# Shaping an antibody against a DUF924 protein

This site on a DUF924 family protein from Burkholderiales posed a mixed chemical problem. Its helices and loops placed nonpolar side chains, which benefit from burial, beside amides and charges, which need new partners when water is displaced. An antibody Fv had to accommodate both. All structures and binding effects described here were computed rather than measured, and may be mistaken.

Target sequence: MTRTEIEGALGSDVLDYWFADVDDSTQLGPQHPAFLRWNAKQPEVDSYIRERYSGLYGELQQLLQDGWQPGAVRDRLGAILVLDQFPRHMFRGLPKMYATDELARVLTLGTLETSVHRELPLAYAMFLYTPLMHSERVEDQQQMLALFGELRDAAKVKSPHNLQFFEMSYGYARRHLEIVERFGRFPHRNAVLGRTTTESEAVFLTEPNSSF

Starting antibody: VH: DVQLQESGPSLVKPSQTLSLTCSVTGDSINIGFGSWIRKFPGNRLEYMGYVLGDRFIFYNPSLKSRISITRDTSKNQYYLDLNSVTTEDTATYYCANNGLKYWGQGTLVTVSA VL: DIVLTQSPATLSVTPGNSVSLSCRASQSVDKYLHWYQQKSHESPRLLIKYAKTLLSGIPSRFSGSGSGTDFTLSINSVETEDFGMYFCQQANAFNWTFGGGTKLEIK

Structure prediction before any mutation:
């Protein structure tokens, strides 16, 4: 693909697939198709993303390595989805599912510095922040939880019918921070990443809600 | 074919914890919703809560201080704990998968002194 | 909570006749309304999801209609195996709720 085609895919094709027609007026209930796409680990979603976006994933990595960065906030979000969300579908259960988390994290931090993310619908902004939720750095987790709190507060005004969705998302975000504060990493990743599990982590991994 | 089966005690004393297990065959519980529903005498259905993969847990607000839903993907099982039961918790308890498409047979639990 | 009111509570019908069962929501549930059948000594069975979508393996005599607050389950030419309880359920809100049910019985 050319650079122009990649930019077009990031800012339109990727976002159109992931969000469909979701905006701040959309009721994001537990059976909404977008909610299910995001959260339900459907095998057909994994297959679709693998077939459609594996090429874009590889080409985006090459462009970023060559020094290119997306400019527009929608293109940045598209890139973040391709680097953060899509590998968890394409490489589920493999170390590669985490391989581009750092690239996504850098794009998120760069976008936050410009404040252009405030132009996005709240659900879009949530996914812009998610690379920080996936970080094993405590400071990123703390920043992420503050940002998810801002989403919840903004929903009270801009999307009040979705307040419960953003409350639940905040709770999910807080669970991530609590684990990283306790262990300095996500113990549930140890097996996939070939990391030695400590005794305290082994005990924790037998508990409910110990993984994501 | 997907099958769900509830197991656990049929009689629980007031103030105790009701603990039930849902065993699933024919589908992975790593995918989609795992849910608990109960049917009271008189045919009233109550949705108790659900877990969505590893991401989200929702509890009916009327139960939220007493209920815990967990899962073990290695055993392909869901669990329900309901604390501090009273006689008003007497019901048939069902587990369900895949957005209430597949239901277990149900297990009657009586709460009685 | 979103309250689902089903009517009538009991509906007596002669096999071969057609019936309609009503479910009304206290606020909009958009299309996220599902219909279940429960026969004596059986678990609930999902018939229709998203107001109108008939599940695979459910006879074509069943159909659903409506959106928002007013929903109908229709059974064209009721058969003897159709007698039992029918429940509607909404999944628009995270706190899923069920209607009180309609008992379909032989006249």
């Amino acid at each position: 693909m050319t650079r122009t085609e990649i930019e077009g895919a990031l800012g339109s094709d990727v976002l159109d697939y992931w969000f469909a027609d979701v905006d701040d007026s959309t009721q994001l209930g537990p059976q909404h198709p977008a909610f299910l796409r995001w959260n339900a680990k459907q095998p057909e979603v994994d297959s679709y993303i693998r077939e459609r976006y594996s090429g874009l994933y590889g080409e985006l990595q090459q462009l970023l390595q060559d020094g290119w960065q997306p400019g527009a906030v929608r293109d940045r979000l598209g890139a973040i989805l391709v680097l953060d969300q899509f590998p968890r579908h394409m490489f589920r259960g493999l170390p590669k599912m985490y391989a581009t988390d750092e690239l996504a994290r850098v794009l998120t931090l760069g976008t936050l510095e410009t404040s252009v993310h405030r132009e996005l619908p709240l659900a879009y902004a949530m996914f812009l922040y998610t690379p920080l939720m996936h970080s094993e750095r405590v400071e990123d987790q703390q920043q992420m939880l503050a940002l998810f709190g801002e989403l919840r507060d903004a929903a009270k005004v801009k999307s009040p019918h979705n307040l419960q969705f953003f409350e639940m998302s905040y709770g999910y975000a807080r669970r991530h921070l609590e684990i990283v504060e306790r262990f300095g990493r996500f113990p549930h990743r140890n097996a996939v990443l070939g990391r030695t599990t400590t005794e305290s982590e082994a005990v924790f991994l037998t508990e409910p809600n110990s993984s994501f | 074919d997907v099958q769900l089966q509830e197991s656990g005690p049929s009689l629980v004393k007031p103030s105790q914890t009701l603990s039930l297990t849902c065993s699933v065959t024919g589908d992975s519980i790593n995918i989609g919703f795992g849910s608990w529903i109960r049917k009271f005498p008189g045919n009233r259905l109550e949705y108790m809560g659900y877990v969505l993969g590893d991401r989200f847990i929702f509890y009916n607000p009327s139960l939220k201080s007493r209920i815990s839903i967990t899962r073990d993907t290695s055993k392909n099982q869901y669990y329900l704990d309901l604390n501090s039961v009273t006689t008003e918790d007497t019901a048939t308890y069902y587990c369900a998968n895949n957005g209430l498409k597949y239901w277990g047979q149900g297990t009657l639990v009586t709460v009685s002194a | 909570d979103i309250v689902l009111t089903q009517s009538p509570a009991t509906l007596s019908v002669t096999p071969g006749n057609s019936v309609s069962l009503s479910c009304r929501a206290s606020q909009s549930v958009d299309k996220y309304l599902h219909w279940y059948q429960q026969k004596s000594h059986e678990s609930p069975r999902l018939l229709i999801k998203y107001a109108k979508t008939l599940l695979s393996g459910i006879p074509s005599r069943f159909s659903g209609s409506g959106s928002g607050t007013d929903f109908t389950l229709s059974i064209n030419s009721v058969e003897t195996e159709d007698f039992g309880m029918y429940f509607c359920q909404q999944a628009n809100a995270f706190n899923w709720t069920f209607g009180g049910g309609t008992k379909l019985e032989i006249k």

Numbering is sequential along each chain. Antibody residues are labelled heavy or light, and unlabelled residues belong to the target.

## 1. Two glutamines

The mutant combining heavy D54Q in CDR-H2 with light A91Q in CDR-L3 ranked about level with the starting antibody. Heavy Q54 replaced a salt bridge to target K41 with a hydrogen bond and still lay against F212. Light Q91 and light Y50 gained hydrogen bonds to Q31, while light H34 lost its own. These polar exchanges may have cancelled out, and the start remained the parent sequence.

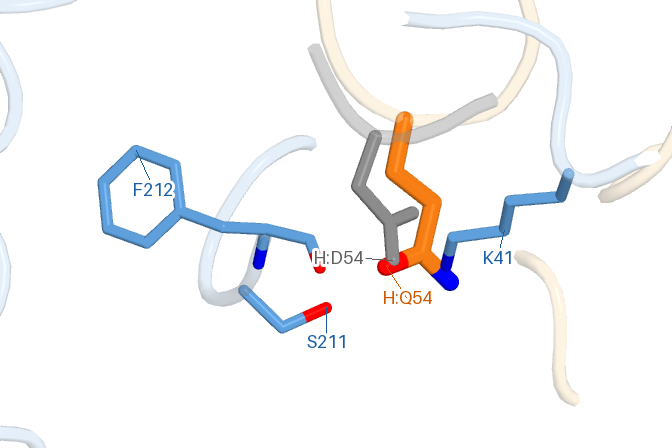
Heavy D54Q, with the old side chain gray, the new one orange, and target K41, S211 and F212 blue. Throughout, dashed lines are the polar contacts of just the one model drawn; some don't hold up in repeat predictions, and the text doesn't count them.

## 2. Proline and aspartate

Heavy D54P with light Y32D in CDR-L1 was predicted to impair binding severely. In the parent, heavy D54 bonded to K41 and R175, and light Y32 rested against Q31 and H32. The mutant could not be placed reliably, leaving proline's backbone constraint and the missing aromatic ring as possible causes.

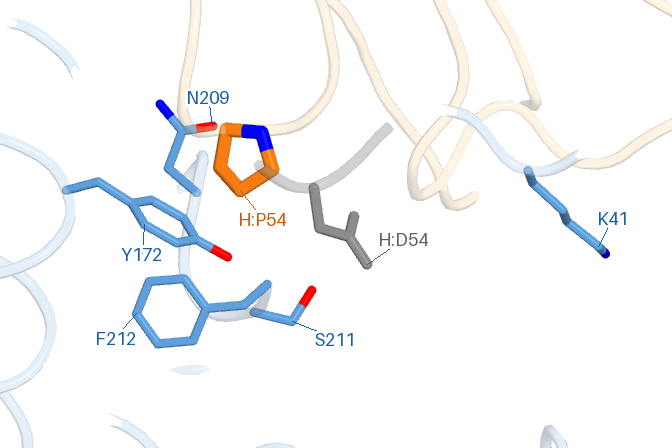
Heavy D54P near target K41, Y172 and F212.

## 3. Phenylalanine and arginine

Predicted affinity decreased sharply with heavy G32F in CDR-H1 and heavy Y50R in CDR-H2. The original residues only grazed A40 and P30, respectively. No dependable complex emerged, although added bulk or a charge beside nonpolar P30 might have been hard to accommodate.

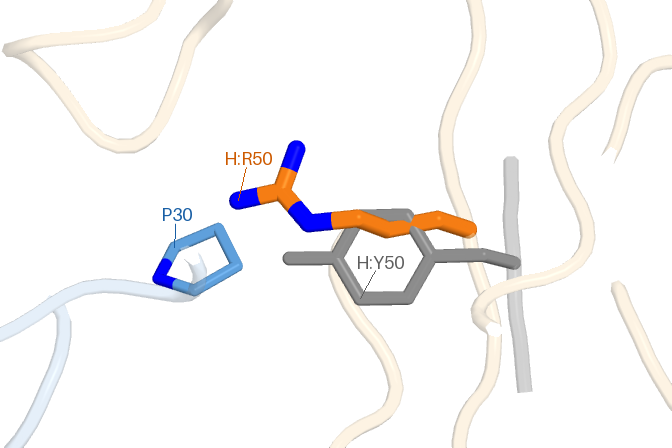
Heavy Y50R beside target P30.

## 4. Three smaller side chains

Heavy F33T in CDR-H1, heavy F58N in CDR-H2 and light N92S in CDR-L3 together ranked far worse. Heavy F33 had covered P30 and L36, heavy F58 had met M168, and light N92 had only skimmed the target. Losing two hydrophobic rings was a plausible cost, but the mutant's placement was uncertain.

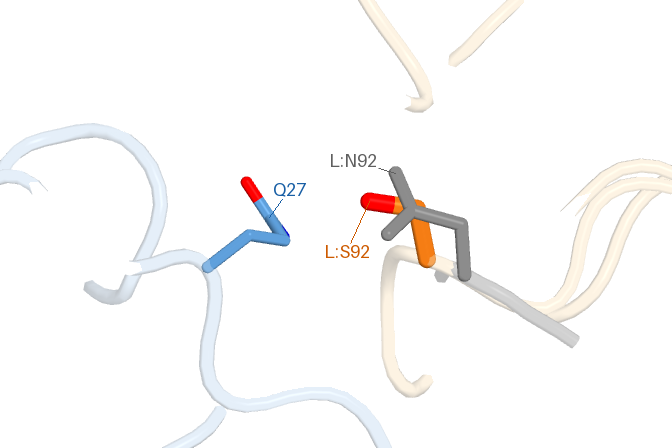
Light N92S beside target Q27.

## 5. Aromatics for asparagines

Pairing heavy N30Y in CDR-H1 with light N95F in CDR-L3 was computed to be strongly unfavorable. Heavy N30 had scarcely reached K41, and light N95 had no persistent target partner. With no trustworthy arrangement for the mutant, the contacts did not explain the result.

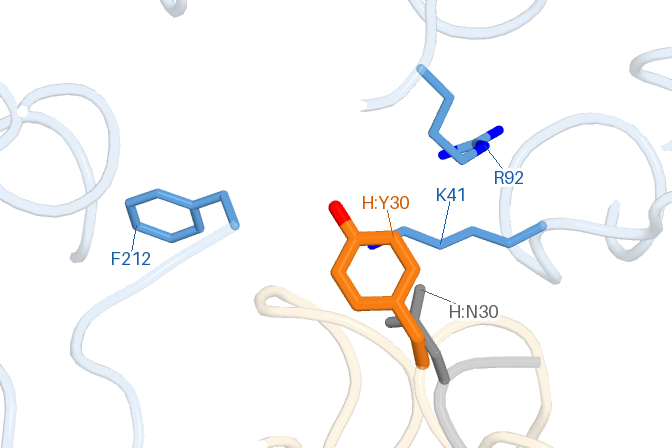
Heavy N30Y overlaid on the parent's pose, with target K41, R92 and F212.

## 6. An acid and a smaller ring

Heavy G32D with light W96F in CDR-L3 was predicted to improve binding. Heavy D32 brushed A40 as glycine had, and light F96 preserved the ring contact with P30. Elsewhere, framework residue heavy R71 no longer sat near the similarly charged K41, although heavy I31 lost contact with P43 and heavy D54 lost its backbone hydrogen bond to R175. Reduced repulsion may have outweighed those losses. Both mutations entered the parent sequence.

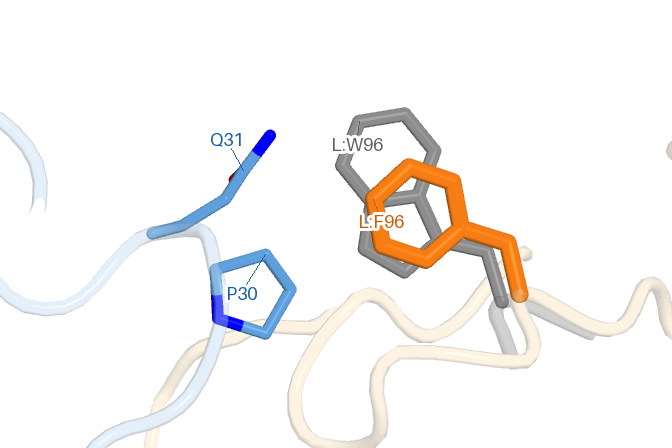
Light W96F with target P30 and Q31.

## 7. Three heavy-chain loop positions

The mutant carrying heavy D32W and the CDR-H2 mutations heavy L52P and heavy G53D ranked far worse than the new parent. Heavy W32 and heavy P52 made no lasting target contact, whereas heavy L52 had leaned on F35. Heavy D53 took over the K41 salt bridge from heavy D54, and heavy F33 left P30 and L36. A relocated ion pair apparently could not repay the lost packing.

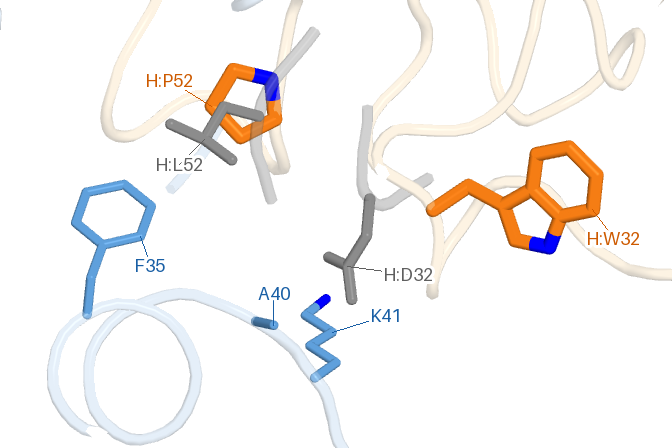
Heavy L52P and heavy D32W with target F35, A40 and K41.

## 8. Glutamate and valine

With light L55E in CDR-L2 and light A93V in CDR-L3, predicted affinity increased. Light A93 had hardly reached P30, but the larger valine settled against Q27. Heavy F58 gained contact with Q164 and light F94 with G29, while heavy F33 lost P30. Light position 55 had no steady target partner in either form, which made valine the more obvious contributor without isolating it. Both mutations were carried forward.

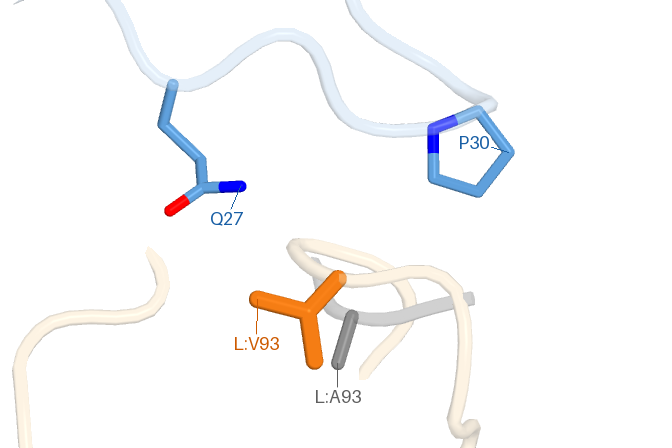
Light A93V with target Q27 and P30.

## 9. Asparagine, lysine and tryptophan

Heavy I29N in CDR-H1, together with heavy R55K and heavy F56W in CDR-H2, was computed to be favorable. Heavy R55 had hydrogen-bonded to W38, N39 and R175; lysine bonded to S169 instead and stayed against Y172. Heavy W56 retained packing with F35, N39 and M168, exchanged Y172 for F165, and hydrogen-bonded to N39. Tryptophan offers both a broad nonpolar face and an NH donor, which probably suited this mixed patch.

Heavy position 29 remained without a regular target contact. Elsewhere, heavy D32 gained a hydrogen bond to the K41 backbone and heavy L52 reached A40, while heavy F58 lost M168. All three mutations joined the parent sequence, their separate contributions unresolved.

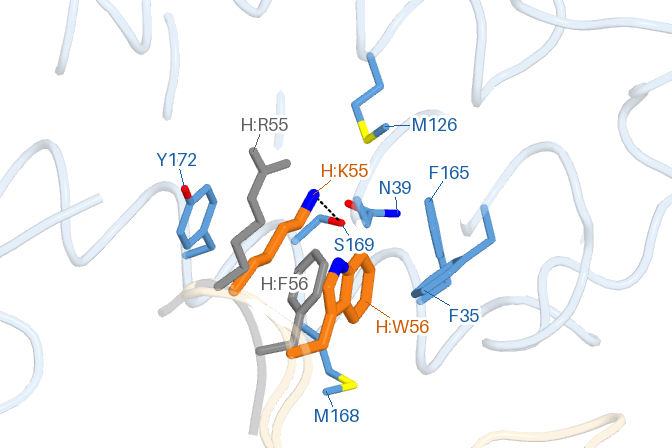
Heavy F56W and heavy R55K with target F35, N39, F165, M168, S169 and Y172.

## 10. Leucine and two arginines

Heavy F58L, light Y32R and light F96R were together predicted to impair binding greatly. Heavy F58 had only brushed Q164, but light Y32 had covered Q31 and H32, and light F96 had covered P30. Exchanging those rings for strongly hydrated cations may have been costly, though no reliable geometry supported that reading.

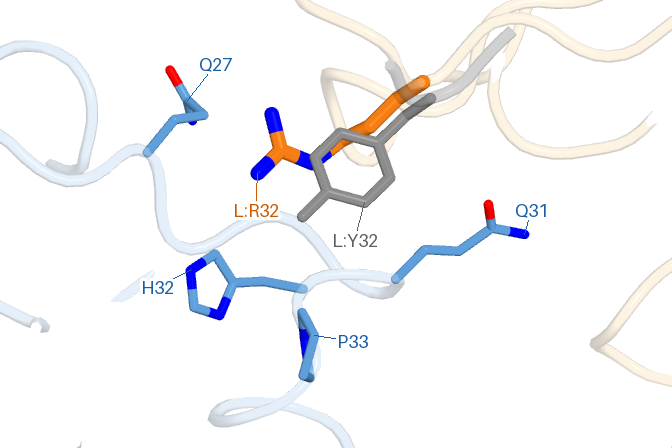
Light Y32R superimposed on the parent's pose, near target Q27, Q31, H32 and P33.

## 11. Two light-chain aromatics

Light Y32F combined with light F94S in CDR-L3 ranked far worse. Light F94 had spanned P30, F35, Q164, F165 and M168, whereas serine merely grazed P30. Light F32 kept H32 but lost Q31, and the light H34 hydrogen bond to Q31 disappeared. Heavy F33 and heavy Y50 gained packing, yet uncovering the largely hydrophobic patch probably cost more.

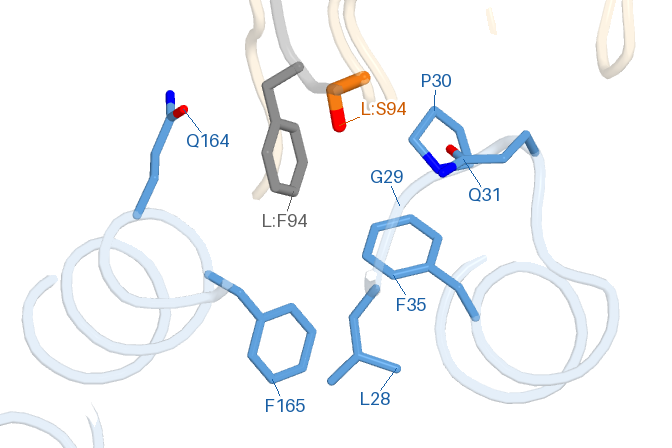
Light F94S with target P30, F35, Q164 and F165.

## 12. Two prolines

Heavy D32P and light Y50P in CDR-L2 brought a large decrease in predicted affinity. The parent used heavy D32 to bond with the K41 backbone and light Y50 to flank Q31. Prolines could have removed these interactions or distorted the loops, but the mutant's orientation remained unresolved.

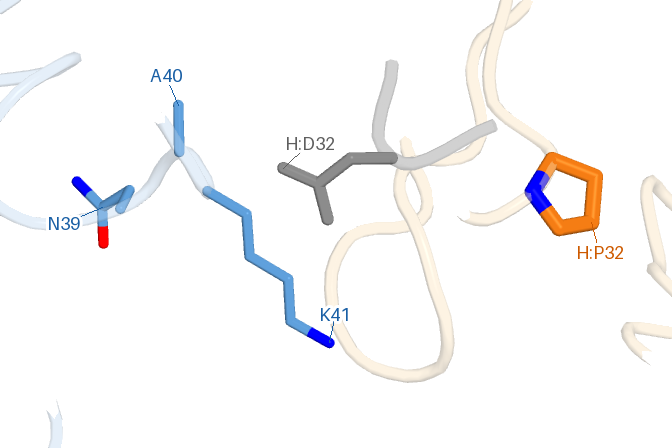
Heavy D32P laid over the parent's pose, with target N39, A40 and K41.

## 13. Serine and arginine

Heavy F58S with light Y32R was computed to be highly unfavorable. Heavy position 58 stayed marginally in touch with Q164, while light R32 traded packing against Q31 and H32 for a hydrogen bond to H32. The antibody shifted, costing light H34 its bond to Q31, light Y50 its packing there, and light F94 its contact with P30. The new bond and added heavy-chain packing seemed insufficient compensation.

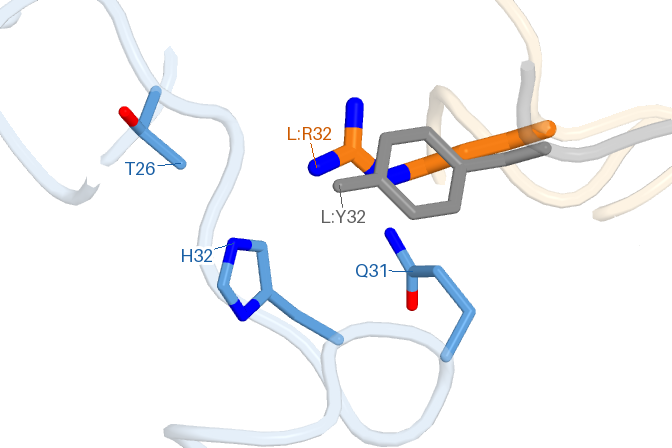
Light Y32R with target T26, Q31 and H32, the parent overlaid on the mutant's pose.

## 14. Phenylalanine and proline

The mutant bearing heavy L52F and light A91P ranked far worse. Heavy F52 added P30, L36 and N39 to leucine's contacts with F35 and A40, and light P91 still met Q31. However, the antibody moved: heavy D54 left F212, light Y50 left Q31, and light H34 lost its hydrogen bond. Extra local contact may have come at the expense of the wider fit.

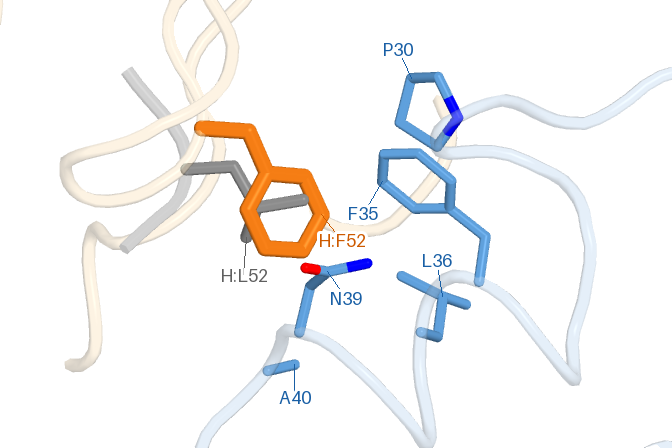
Heavy L52F among target P30, F35, L36, N39 and A40.

## What the target favored

Mutant 9 was the best overall and ranked far better than the start, with a confidently predicted interface. It carried I29N, G32D, R55K and F56W on the heavy chain, and L55E, A93V and W96F on the light chain.

Final antibody: VH: DVQLQESGPSLVKPSQTLSLTCSVTGDSNNIDFGSWIRKFPGNRLEYMGYVLGDKWIFYNPSLKSRISITRDTSKNQYYLDLNSVTTEDTATYYCANNGLKYWGQGTLVTVSA VL: DIVLTQSPATLSVTPGNSVSLSCRASQSVDKYLHWYQQKSHESPRLLIKYAKTLESGIPSRFSGSGSGTDFTLSINSVETEDFGMYFCQQANVFNFTFGGGTKLEIK

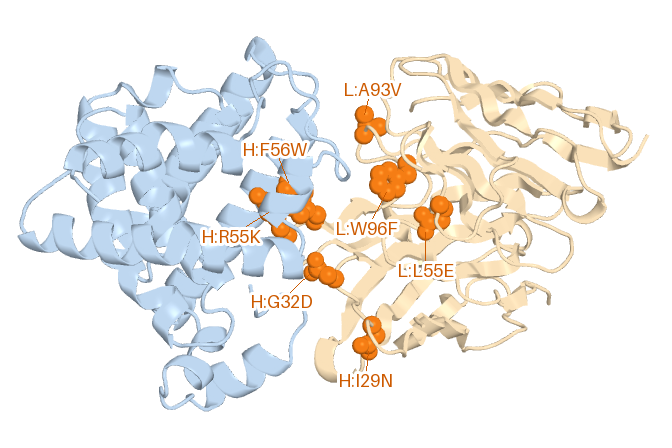
The final complex, with the target pale blue, the antibody pale orange and side chains differing from the start as orange spheres.

The predictions favored aromatic cover for the target's F35, F165 and M168 patch, supplied by heavy W56 and light F94, with light F96 against P30 and heavy L52 against F35 and A40. They also favored surrounding Q31 with light Y32, light Y50, a small light A91 and a hydrogen bond from light H34. Polar residues completed the interface, with heavy D32 at the K41 backbone, heavy K55 at S169 and heavy D54 at R175.

The changes to avoid, although seen only in combinations, were new loop prolines, bulky rings at heavy position 32, and small polar or charged replacements for interface aromatics. In these models, an added hydrogen bond or salt bridge did not make up for disrupted packing.